# Mutational analysis of a minibinder against a HIRAN domain-containing protein

The target was a HIRAN domain-containing protein from Microbacteriaceae.

Target sequence: MWPFKRRRAASSVPVGAVDLRGLESTRVRVKGTAHYVAQELRESMGGPVYVLRREPGNPHDGWALAVWWGEQRVGYVSAAKAAALSPLLDRVGDTFVVSGMGAYTNSTRLWVDLPKVPALRAFVGSRSVGGSSTF

Starting binder sequence: NEPYYTEEEREEDRYDDELREAAKRLAKRLLGGDKSAVGELTKEFLSRHEQDDAKEEFLAFVRRLLQ

Modelled complex:
Amino acid sequence: MWPFKRRRAASSVPVGAVDLRGLESTRVRVKGTAHYVAQELRESMGGPVYVLRREPGNPHDGWALAVWWGEQRVGYVSAAKAAALSPLLDRVGDTFVVSGMGAYTNSTRLWVDLPKVPALRAFVGSRSVGGSSTF
Amino acid sequence: NEPYYTEEEREEDRYDDELREAAKRLAKRLLGGDKSAVGELTKEFLSRHEQDDAKEEFLAFVRRLLQ
Repeated sequence: MWPFKRRRAASSVPVGAVDLRGLESTRVRVKGTAHYVAQELRESMGGPVYVLRREPGNPHDGWALAVWWGEQRVGYVSAAKAAALSPLLDRVGDTFVVSGMGAYTNSTRLWVDLPKVPALRAFVGSRSVGGSSTF
Repeated sequence: NEPYYTEEEREEDRYDDELREAAKRLAKRLLGGDKSAVGELTKEFLSRHEQDDAKEEFLAFVRRLLQ
């Protein structure tokens, strides 16, 4: 309970991150968590806020979209969702804040709220015009 | 990968696998010059999958394969 490092890690947002939490979204499972989070720690990982990080240099997929909780990578967005979202995300940044859900009773799954494509497209368009939206 | 797979996780993995295979089939048809395949194969994929943004994700992955 004290110290409150996990609360700070869960609430820590990188400088310059683009906040997506206001956008209409779909809650999806974080992929590959078994590779990044030790099994005995999975029930203590995750929380209501995650960071998505673009990995354009990923040798397996240039559209890769990593999921971080605090200072720890916990997995990835699925390849198909990353292919749809990452080209839009690249227009506004490389680090993003989303809501989600961590492990809970009888579950070690981590969940993130990804913007729906139309909502993200509108968000990106409004920022690209540098002023009021004309759409 | 790990032993805690649930039915929801199996469905997500199945969707991901089927999307990739269907997108490869469409990409092959497009590289062969058959542009009419877009409508046909997109409708076929969506007839089996009702996930949010399924069409957007499918077509985005096809475009990725054609890069």

All structures and binding outcomes described here were predicted computationally, and none was measured.

## 1. Asp52Pro

Asp52Pro was computed to be unfavorable relative to the starting design. Asp52, in a binder loop, had formed a salt bridge with target Lys116, and the proline variant could not be placed reliably on the target. Proline removes the charge and restricts the backbone, and either effect may have mattered in this background. The starting design remained the parent sequence.

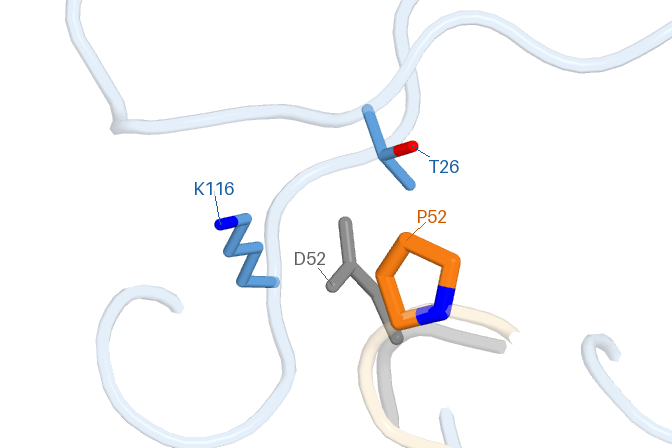
Asp52Pro is shown with the old side chain in gray, the new one in orange, and target Thr26 and Lys116 in blue. Each close-up shows one of several predicted models, with close polar atoms joined by dashes; some don't hold up in repeat predictions, and the text doesn't count them.

## 2. Glu57Arg

The charge reversal Glu57Arg was computed to be strongly unfavorable and was discarded. From binder helix 3, Glu57 had rested against target Ala80 and Lys81 and paired with the lysine's charge. The variant had no well-defined binding mode, plausibly because arginine turned that attraction into repulsion.

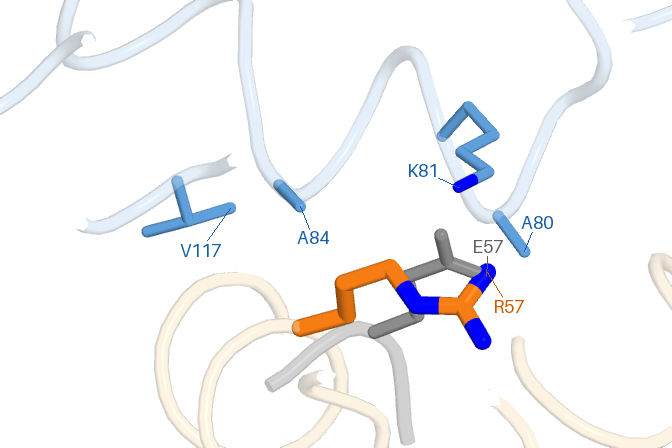
Glu57Arg is shown with target Ala80, Lys81, Ala84 and Val117.

## 3. Glu56Phe

Glu56Phe was also computed to be strongly unfavorable, leaving the parent sequence unchanged. Binder Glu56, in helix 3, had lain against target Val117 and formed a salt bridge with target Arg121. Phenylalanine could in principle pack against valine, but no dependable complex was predicted. The lost charge or the bulk of the ring may have been responsible.

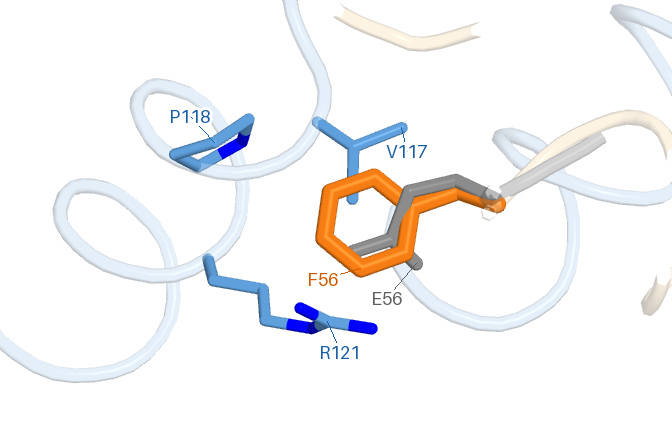
Glu56Phe is shown beside target Val117, Pro118 and Arg121.

## 4. Phe61Tyr

Phe61Tyr was computed to be favorable, and this variant became the parent sequence. In binder helix 3, phenylalanine had only grazed target Ala79, Ala80 and Ala83, whereas tyrosine packed against Ala79 and Ala80. Small alanine side chains leave a helix surface accessible to an aromatic ring. The gain probably reflected this closer fit, since no hydrogen bond from the new hydroxyl to the target was seen.

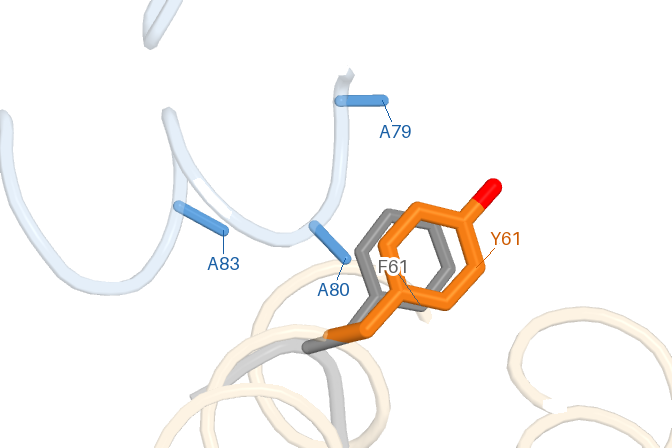
Phe61Tyr is shown with target Ala79, Ala80 and Ala83.

## 5. Asp52Pro

Introduced into the parent sequence carrying Tyr61, Asp52Pro was again computed to be unfavorable and was not kept. The binder's loop aspartate had both packed against target Lys116 and formed a salt bridge with it, while proline made only marginal contact. Binder Glu57 also lost its packing against target Ala80.

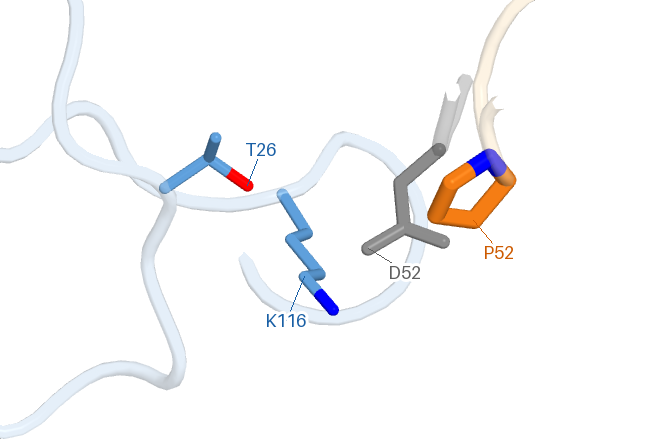
Asp52Pro is shown near target Thr26 and Lys116.

## 6. Tyr4Glu/Glu9Asp/Tyr15Glu/Glu56Asp

The combination Tyr4Glu/Glu9Asp/Tyr15Glu/Glu56Asp was computed to be highly unfavorable and was dropped. In the parent sequence, loop residue Tyr4 had contacted target Asn106 and made a backbone hydrogen bond to target Arg109. Binder Glu9, in helix 1, had packed against target Arg109 and Trp111, forming a salt bridge with the arginine. Binder Glu56 had touched target Val117, while binder Tyr15 had no persistent contact.

The variant's position on the target was unresolved. Shortening the glutamates may have put their partners out of reach, although no single mutation could be blamed. Extra negative charge was evidently not sufficient, even against a site rich in lysine and arginine.

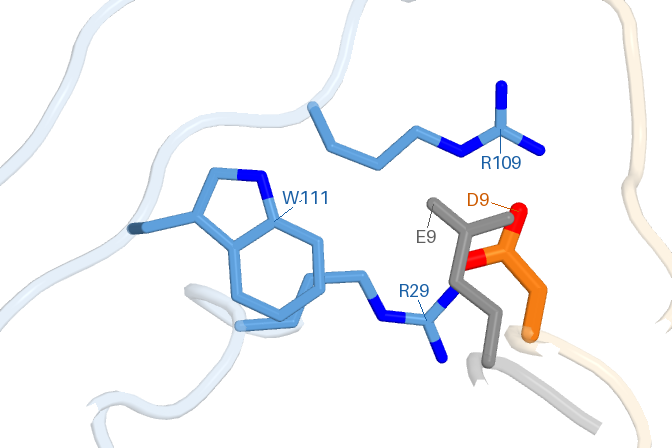
Glu9Asp is shown with target Arg29, Arg109 and Trp111, with the variant superimposed on the earlier design.

## 7. Tyr5Glu/Thr6Ser/Asp52Pro/Arg63Lys

Together, Tyr5Glu/Thr6Ser/Asp52Pro/Arg63Lys were computed to be favorable, and all four mutations entered the parent sequence. In the binder's N-terminal loop, Tyr5 had simply leaned on target Arg109. Glu5 packed against target Ser107 and Arg109, hydrogen-bonded to the serine and formed a salt bridge with the arginine.

Binder positions 6 and 63 had no lasting target contact before or after mutation. Pro52 gave up the salt bridge to target Lys116 and only brushed that residue and target Thr26. Glu5 was thus the likeliest source of the gain, as a carboxylate suits this polar, positively charged target loop, but Tyr5Glu was not tested alone.

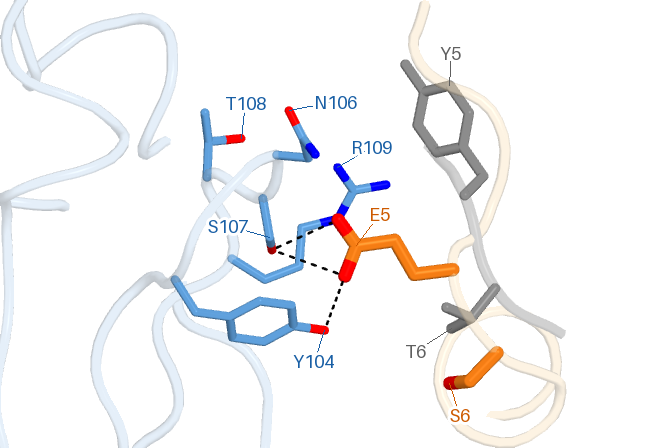
Tyr5Glu and Thr6Ser are shown with target Tyr104, Asn106, Ser107, Thr108 and Arg109.

## 8. Pro52Asp

The reversion Pro52Asp was computed to be roughly neutral, so the parent sequence kept proline. Aspartate recovered its packing and salt bridge with target Lys116, but binder Glu57 no longer packed against target Ala80. These changes may have offset each other. The contacts did not explain why aspartate had been preferred in variants 1 and 5 but not here, and the preference appeared to depend on the rest of the sequence.

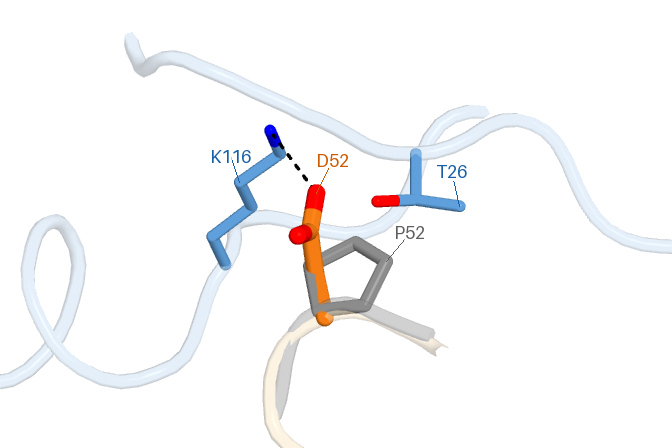
Pro52Asp is shown with target Thr26 and Lys116.

## 9. Glu5Asp/Asp16Gln/Gly32Ala/Lys43Tyr

A strongly unfavorable outcome was computed for Glu5Asp/Asp16Gln/Gly32Ala/Lys43Tyr, which was not carried forward. Binder Glu5 had engaged target Ser107 and Arg109, and binder Asp16, in helix 1, had formed a salt bridge with target Lys31. Binder Gly32 and Lys43, in helices 1 and 2, had no consistent target partners.

No reliable complex emerged. Shorter reach at position 5 and lost charge at position 16 were plausible causes, but effects of the other mutations on the binder's fold could not be excluded.

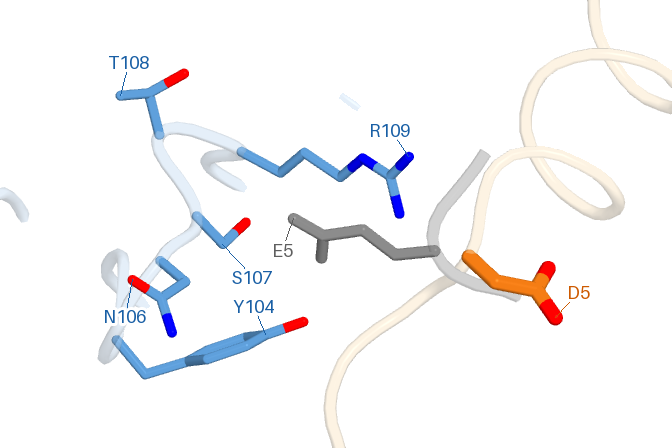
Glu5Asp is shown beside target Tyr104, Asn106, Ser107, Thr108 and Arg109.

## 10. Glu2Arg/Glu5Gln/Glu12Met/Asp53Glu

Glu2Arg/Glu5Gln/Glu12Met/Asp53Glu was computed to be very unfavorable and was set aside. Binder loop residues Glu2 and Glu5 had each formed a salt bridge with target Arg109. Glu12, in binder helix 1, had contacted target Val28 and hydrogen-bonded to the backbone of target Arg29. Binder loop residue Asp53 had lain against target Lys116 and Val117, with a hydrogen bond to the valine backbone.

The variant's placement was uncertain. Reversing one charge and neutralizing another near target Arg109 probably reduced the attraction there, though this could not be separated from the changes at positions 12 and 53.

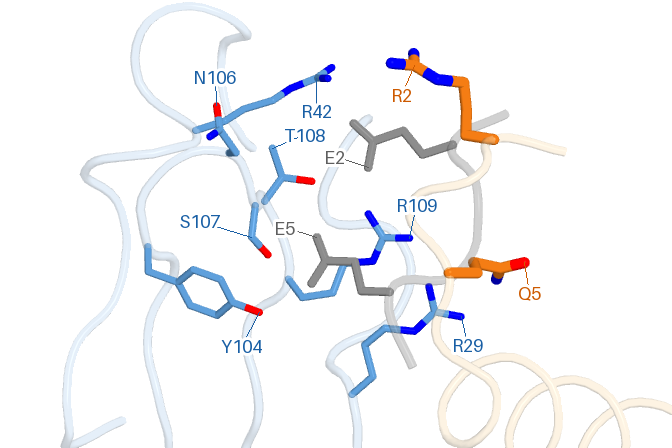
Glu2Arg and Glu5Gln are overlaid on the earlier design, with target residues including Arg29, Arg42, Ser107 and Arg109.

## 11. Glu57Met

Glu57Met was computed to be strongly unfavorable, and glutamate was retained. The parent's packing against target Ala80 and Lys81, and its salt bridge to Lys81, gave way to a poorly defined complex. Methionine offers a flexible chain of similar size without a charge, so packing alone seemed insufficient at this helix 3 position.

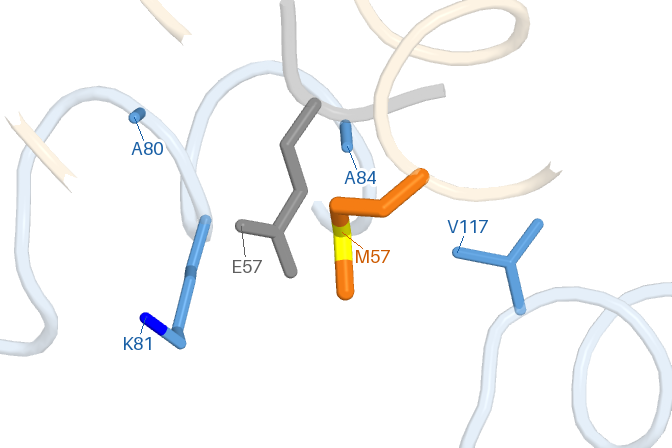
Glu57Met is shown with target Ala80, Lys81, Ala84 and Val117.

## 12. Pro3Trp/Glu5Leu/Pro52Gln/Glu57Gln

For Pro3Trp/Glu5Leu/Pro52Gln/Glu57Gln, the computed effect was highly unfavorable, and the parent sequence stood. Binder Pro3 had made a backbone hydrogen bond to target Arg109, while binder Pro52 had scarcely met the target. The mutations at positions 5 and 57 removed the charges that had paired with target Arg109 and Lys81, respectively. No trustworthy arrangement was predicted. This agreed with the other replacements of Glu57, although any of the four mutations could have contributed.

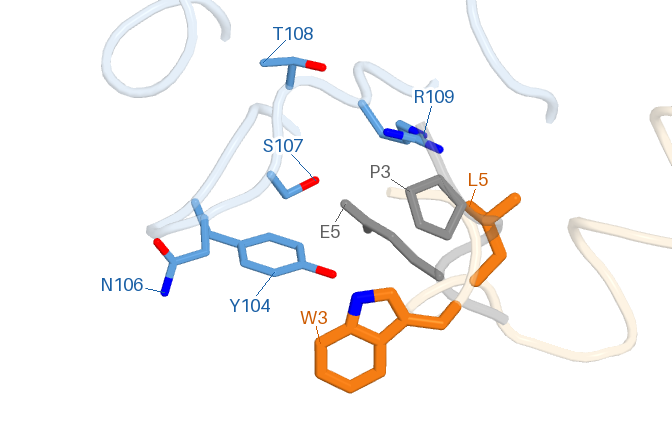
Glu5Leu and Pro3Trp are superimposed on the earlier design beside target Tyr104, Asn106, Ser107, Thr108 and Arg109.

## 13. Glu9Gln

Glu9Gln was computed to be strongly unfavorable and was not adopted. From binder helix 1, Glu9 had packed against target Arg29 and Arg109 and formed salt bridges with them. Gln9 instead lay against target Arg27 and Trp111, and the binder shifted on the target.

In the new arrangement, binder Glu5 met target Trp111 and binder Glu12 paired with target Lys81, but binder Arg20 approached the like charge of target Lys31. Binder Asp53, Glu56 and Glu57 lost their packing against target Lys116, Val117 and Ala80, respectively. Because glutamine is nearly the same size as glutamate, the charge at position 9 probably helped hold the whole interface in register.

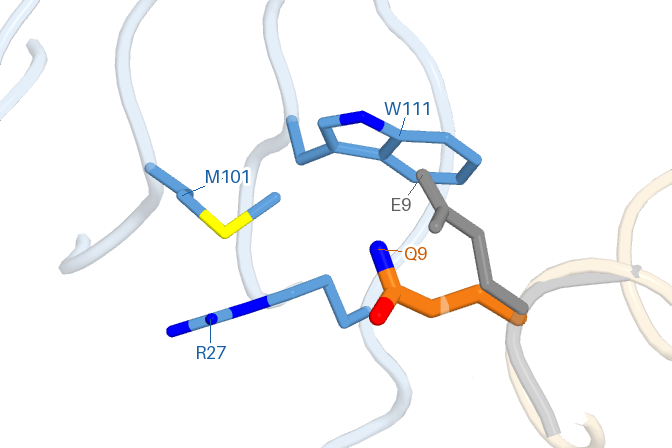
Glu9Gln is shown with target Arg27, Met101 and Trp111, with the old binder superimposed on the new placement.

## 14. Glu12Ala

The truncation Glu12Ala was computed to be very unfavorable and was discarded. Binder Glu12 had packed against Val28 in a target strand and hydrogen-bonded to the backbone of target Arg29. The methyl side chain of alanine cannot accept a hydrogen bond and offers little surface, which may explain why no clear binding mode was found.

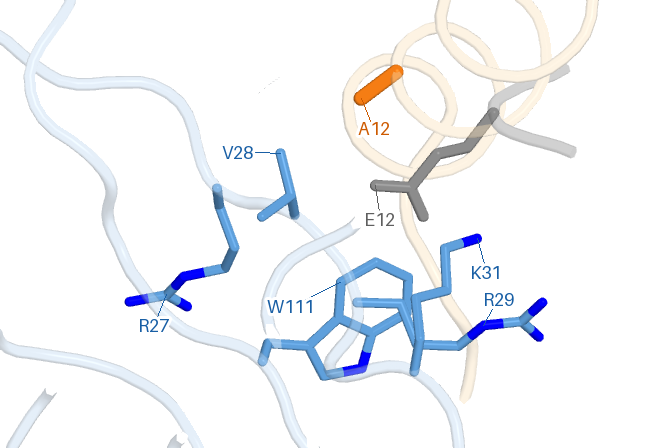
Glu12Ala is shown with target Arg27, Val28, Arg29, Lys31 and Trp111.

## 15. Glu12Asp

Glu12Asp was likewise computed to be very unfavorable, so Glu12 stayed in the parent sequence. Aspartate preserved the charge, yet the binder could not be positioned with confidence. Being one methylene shorter, it may have been unable to reach the backbone of target Arg29 while packing against target Val28. With variant 14, this suggested that side-chain length mattered here.

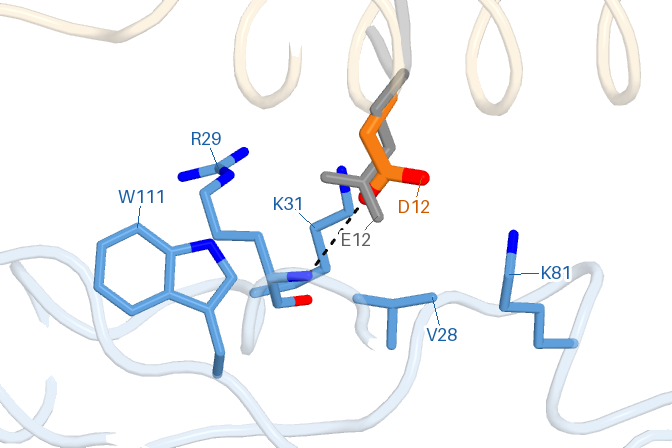
Glu12Asp is shown with target Val28, Arg29, Lys31, Lys81 and Trp111.

## 16. Arg64Gln

A strongly unfavorable effect was computed for Arg64Gln, and arginine was kept. In binder helix 3, Arg64 had packed against target Asp61, Trp63 and Ala83 and formed a salt bridge with that aspartate. The variant yielded no dependable complex. Shorter and neutral, glutamine presumably could not replace a guanidinium group suited to both an acidic and an aromatic neighbor.

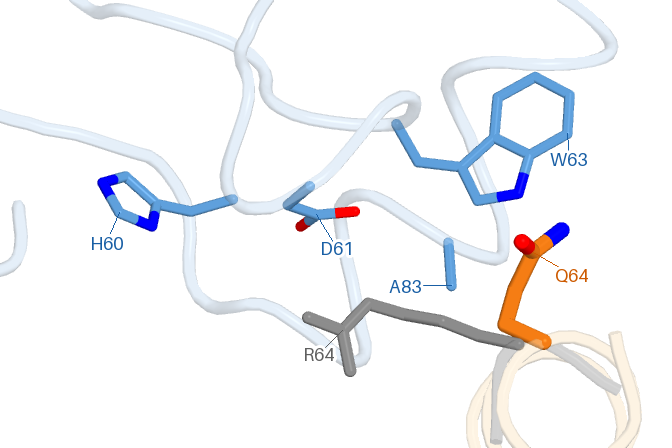
Arg64Gln is overlaid on the earlier design, with target His60, Asp61, Trp63 and Ala83.

## 17. Asp16Glu

Asp16Glu was computed to be strongly favorable and was incorporated into the parent sequence. In binder helix 1, Asp16 had formed a salt bridge with target Lys31. The longer Glu16 hydrogen-bonded to target Ser78 instead, while binder Glu12 gained a salt bridge to Lys31. The benefit may have come from reaching a new polar partner while the lysine remained paired.

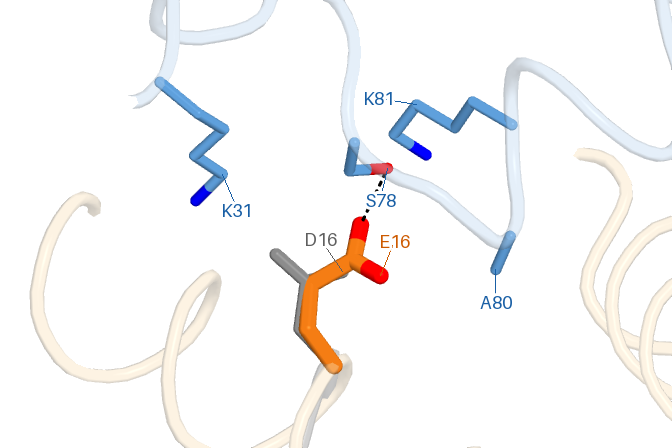
Asp16Glu is shown with target Lys31, Ser78, Ala80 and Lys81.

## 18. Glu5Thr

Glu5Thr was computed to be unfavorable and was not retained. Binder Glu5 had packed against target Ser107 and Arg109, with hydrogen bonds to Ser107 and the backbone of target Thr108 and a salt bridge to Arg109. Thr5 made no sustained target contact. Binder Tyr4 gained packing against target Trp111, while binder Pro52 lost its packing against target Lys116. The short, neutral threonine apparently lacked the reach and charge to engage the target loop.

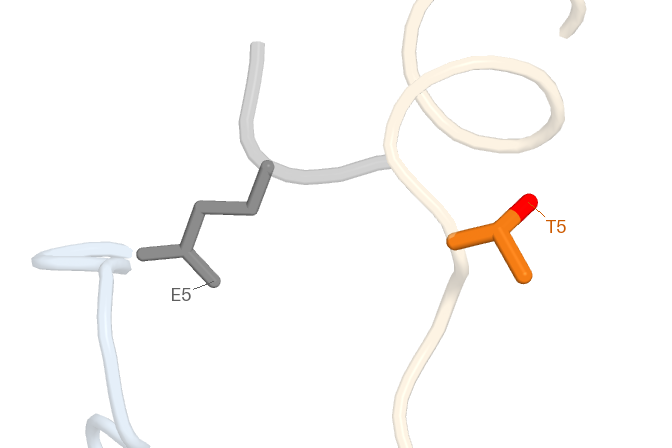
Glu5Thr is shown with the old binder superimposed on the new placement and no target residue near enough to be drawn.

## Final design and preferences of the target

Variant 17 was the best design overall, with the sequence: NEPYESEEEREEDRYEDELREAAKRLAKRLLGGDKSAVGELTKEFLSRHEQPDAKEEFLAYVKRLLQ

It carried Tyr5Glu/Thr6Ser/Asp16Glu/Asp52Pro/Phe61Tyr/Arg63Lys and was computed to be far more favorable than the starting design, with a confidently predicted interface.

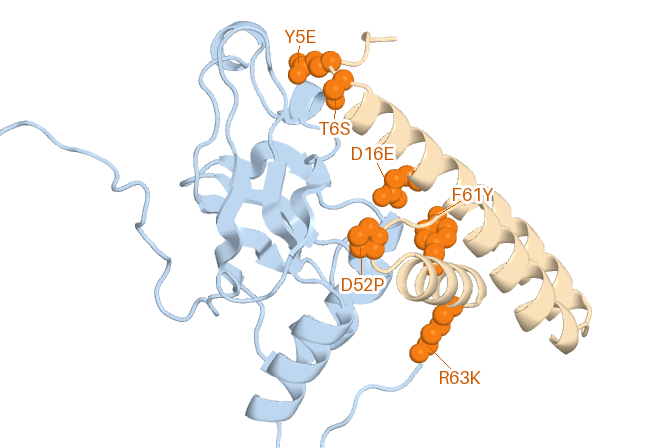
The final complex is shown with the target in pale blue, the binder in pale orange and the side chains that differ from the start as orange spheres.

The predictions favored acidic side chains of suitable length facing the target's basic residues. Binder Glu2, Glu5 and Glu9 gathered around target Arg109, while binder Glu9, Glu12 and Asp13 engaged the patch formed by target Arg29 and Lys31. Single mutations supported glutamate at binder positions 5, 9, 12 and 16, and at the last two it was strongly preferred to aspartate despite the identical charge.

In binder helix 3, the predictions favored Glu56 against target Val117, Glu57 beside target Lys81, Tyr61 over target Ala79 and Ala80, and a positive Arg64 at target Asp61 and Trp63. Binder Leu19 and Ala60 supplied nonpolar contacts to the target's alanine-rich helix, and binder Asp53 hydrogen-bonded to the backbone of target Val117, although none of these three was varied alone. Position 52 accepted proline as readily as aspartate only in a later background.

The predictions argued against neutralizing binder Glu9, Glu57 or Arg64, reversing the charge of Glu57, shortening Glu12, and placing threonine at position 5 or phenylalanine at position 56.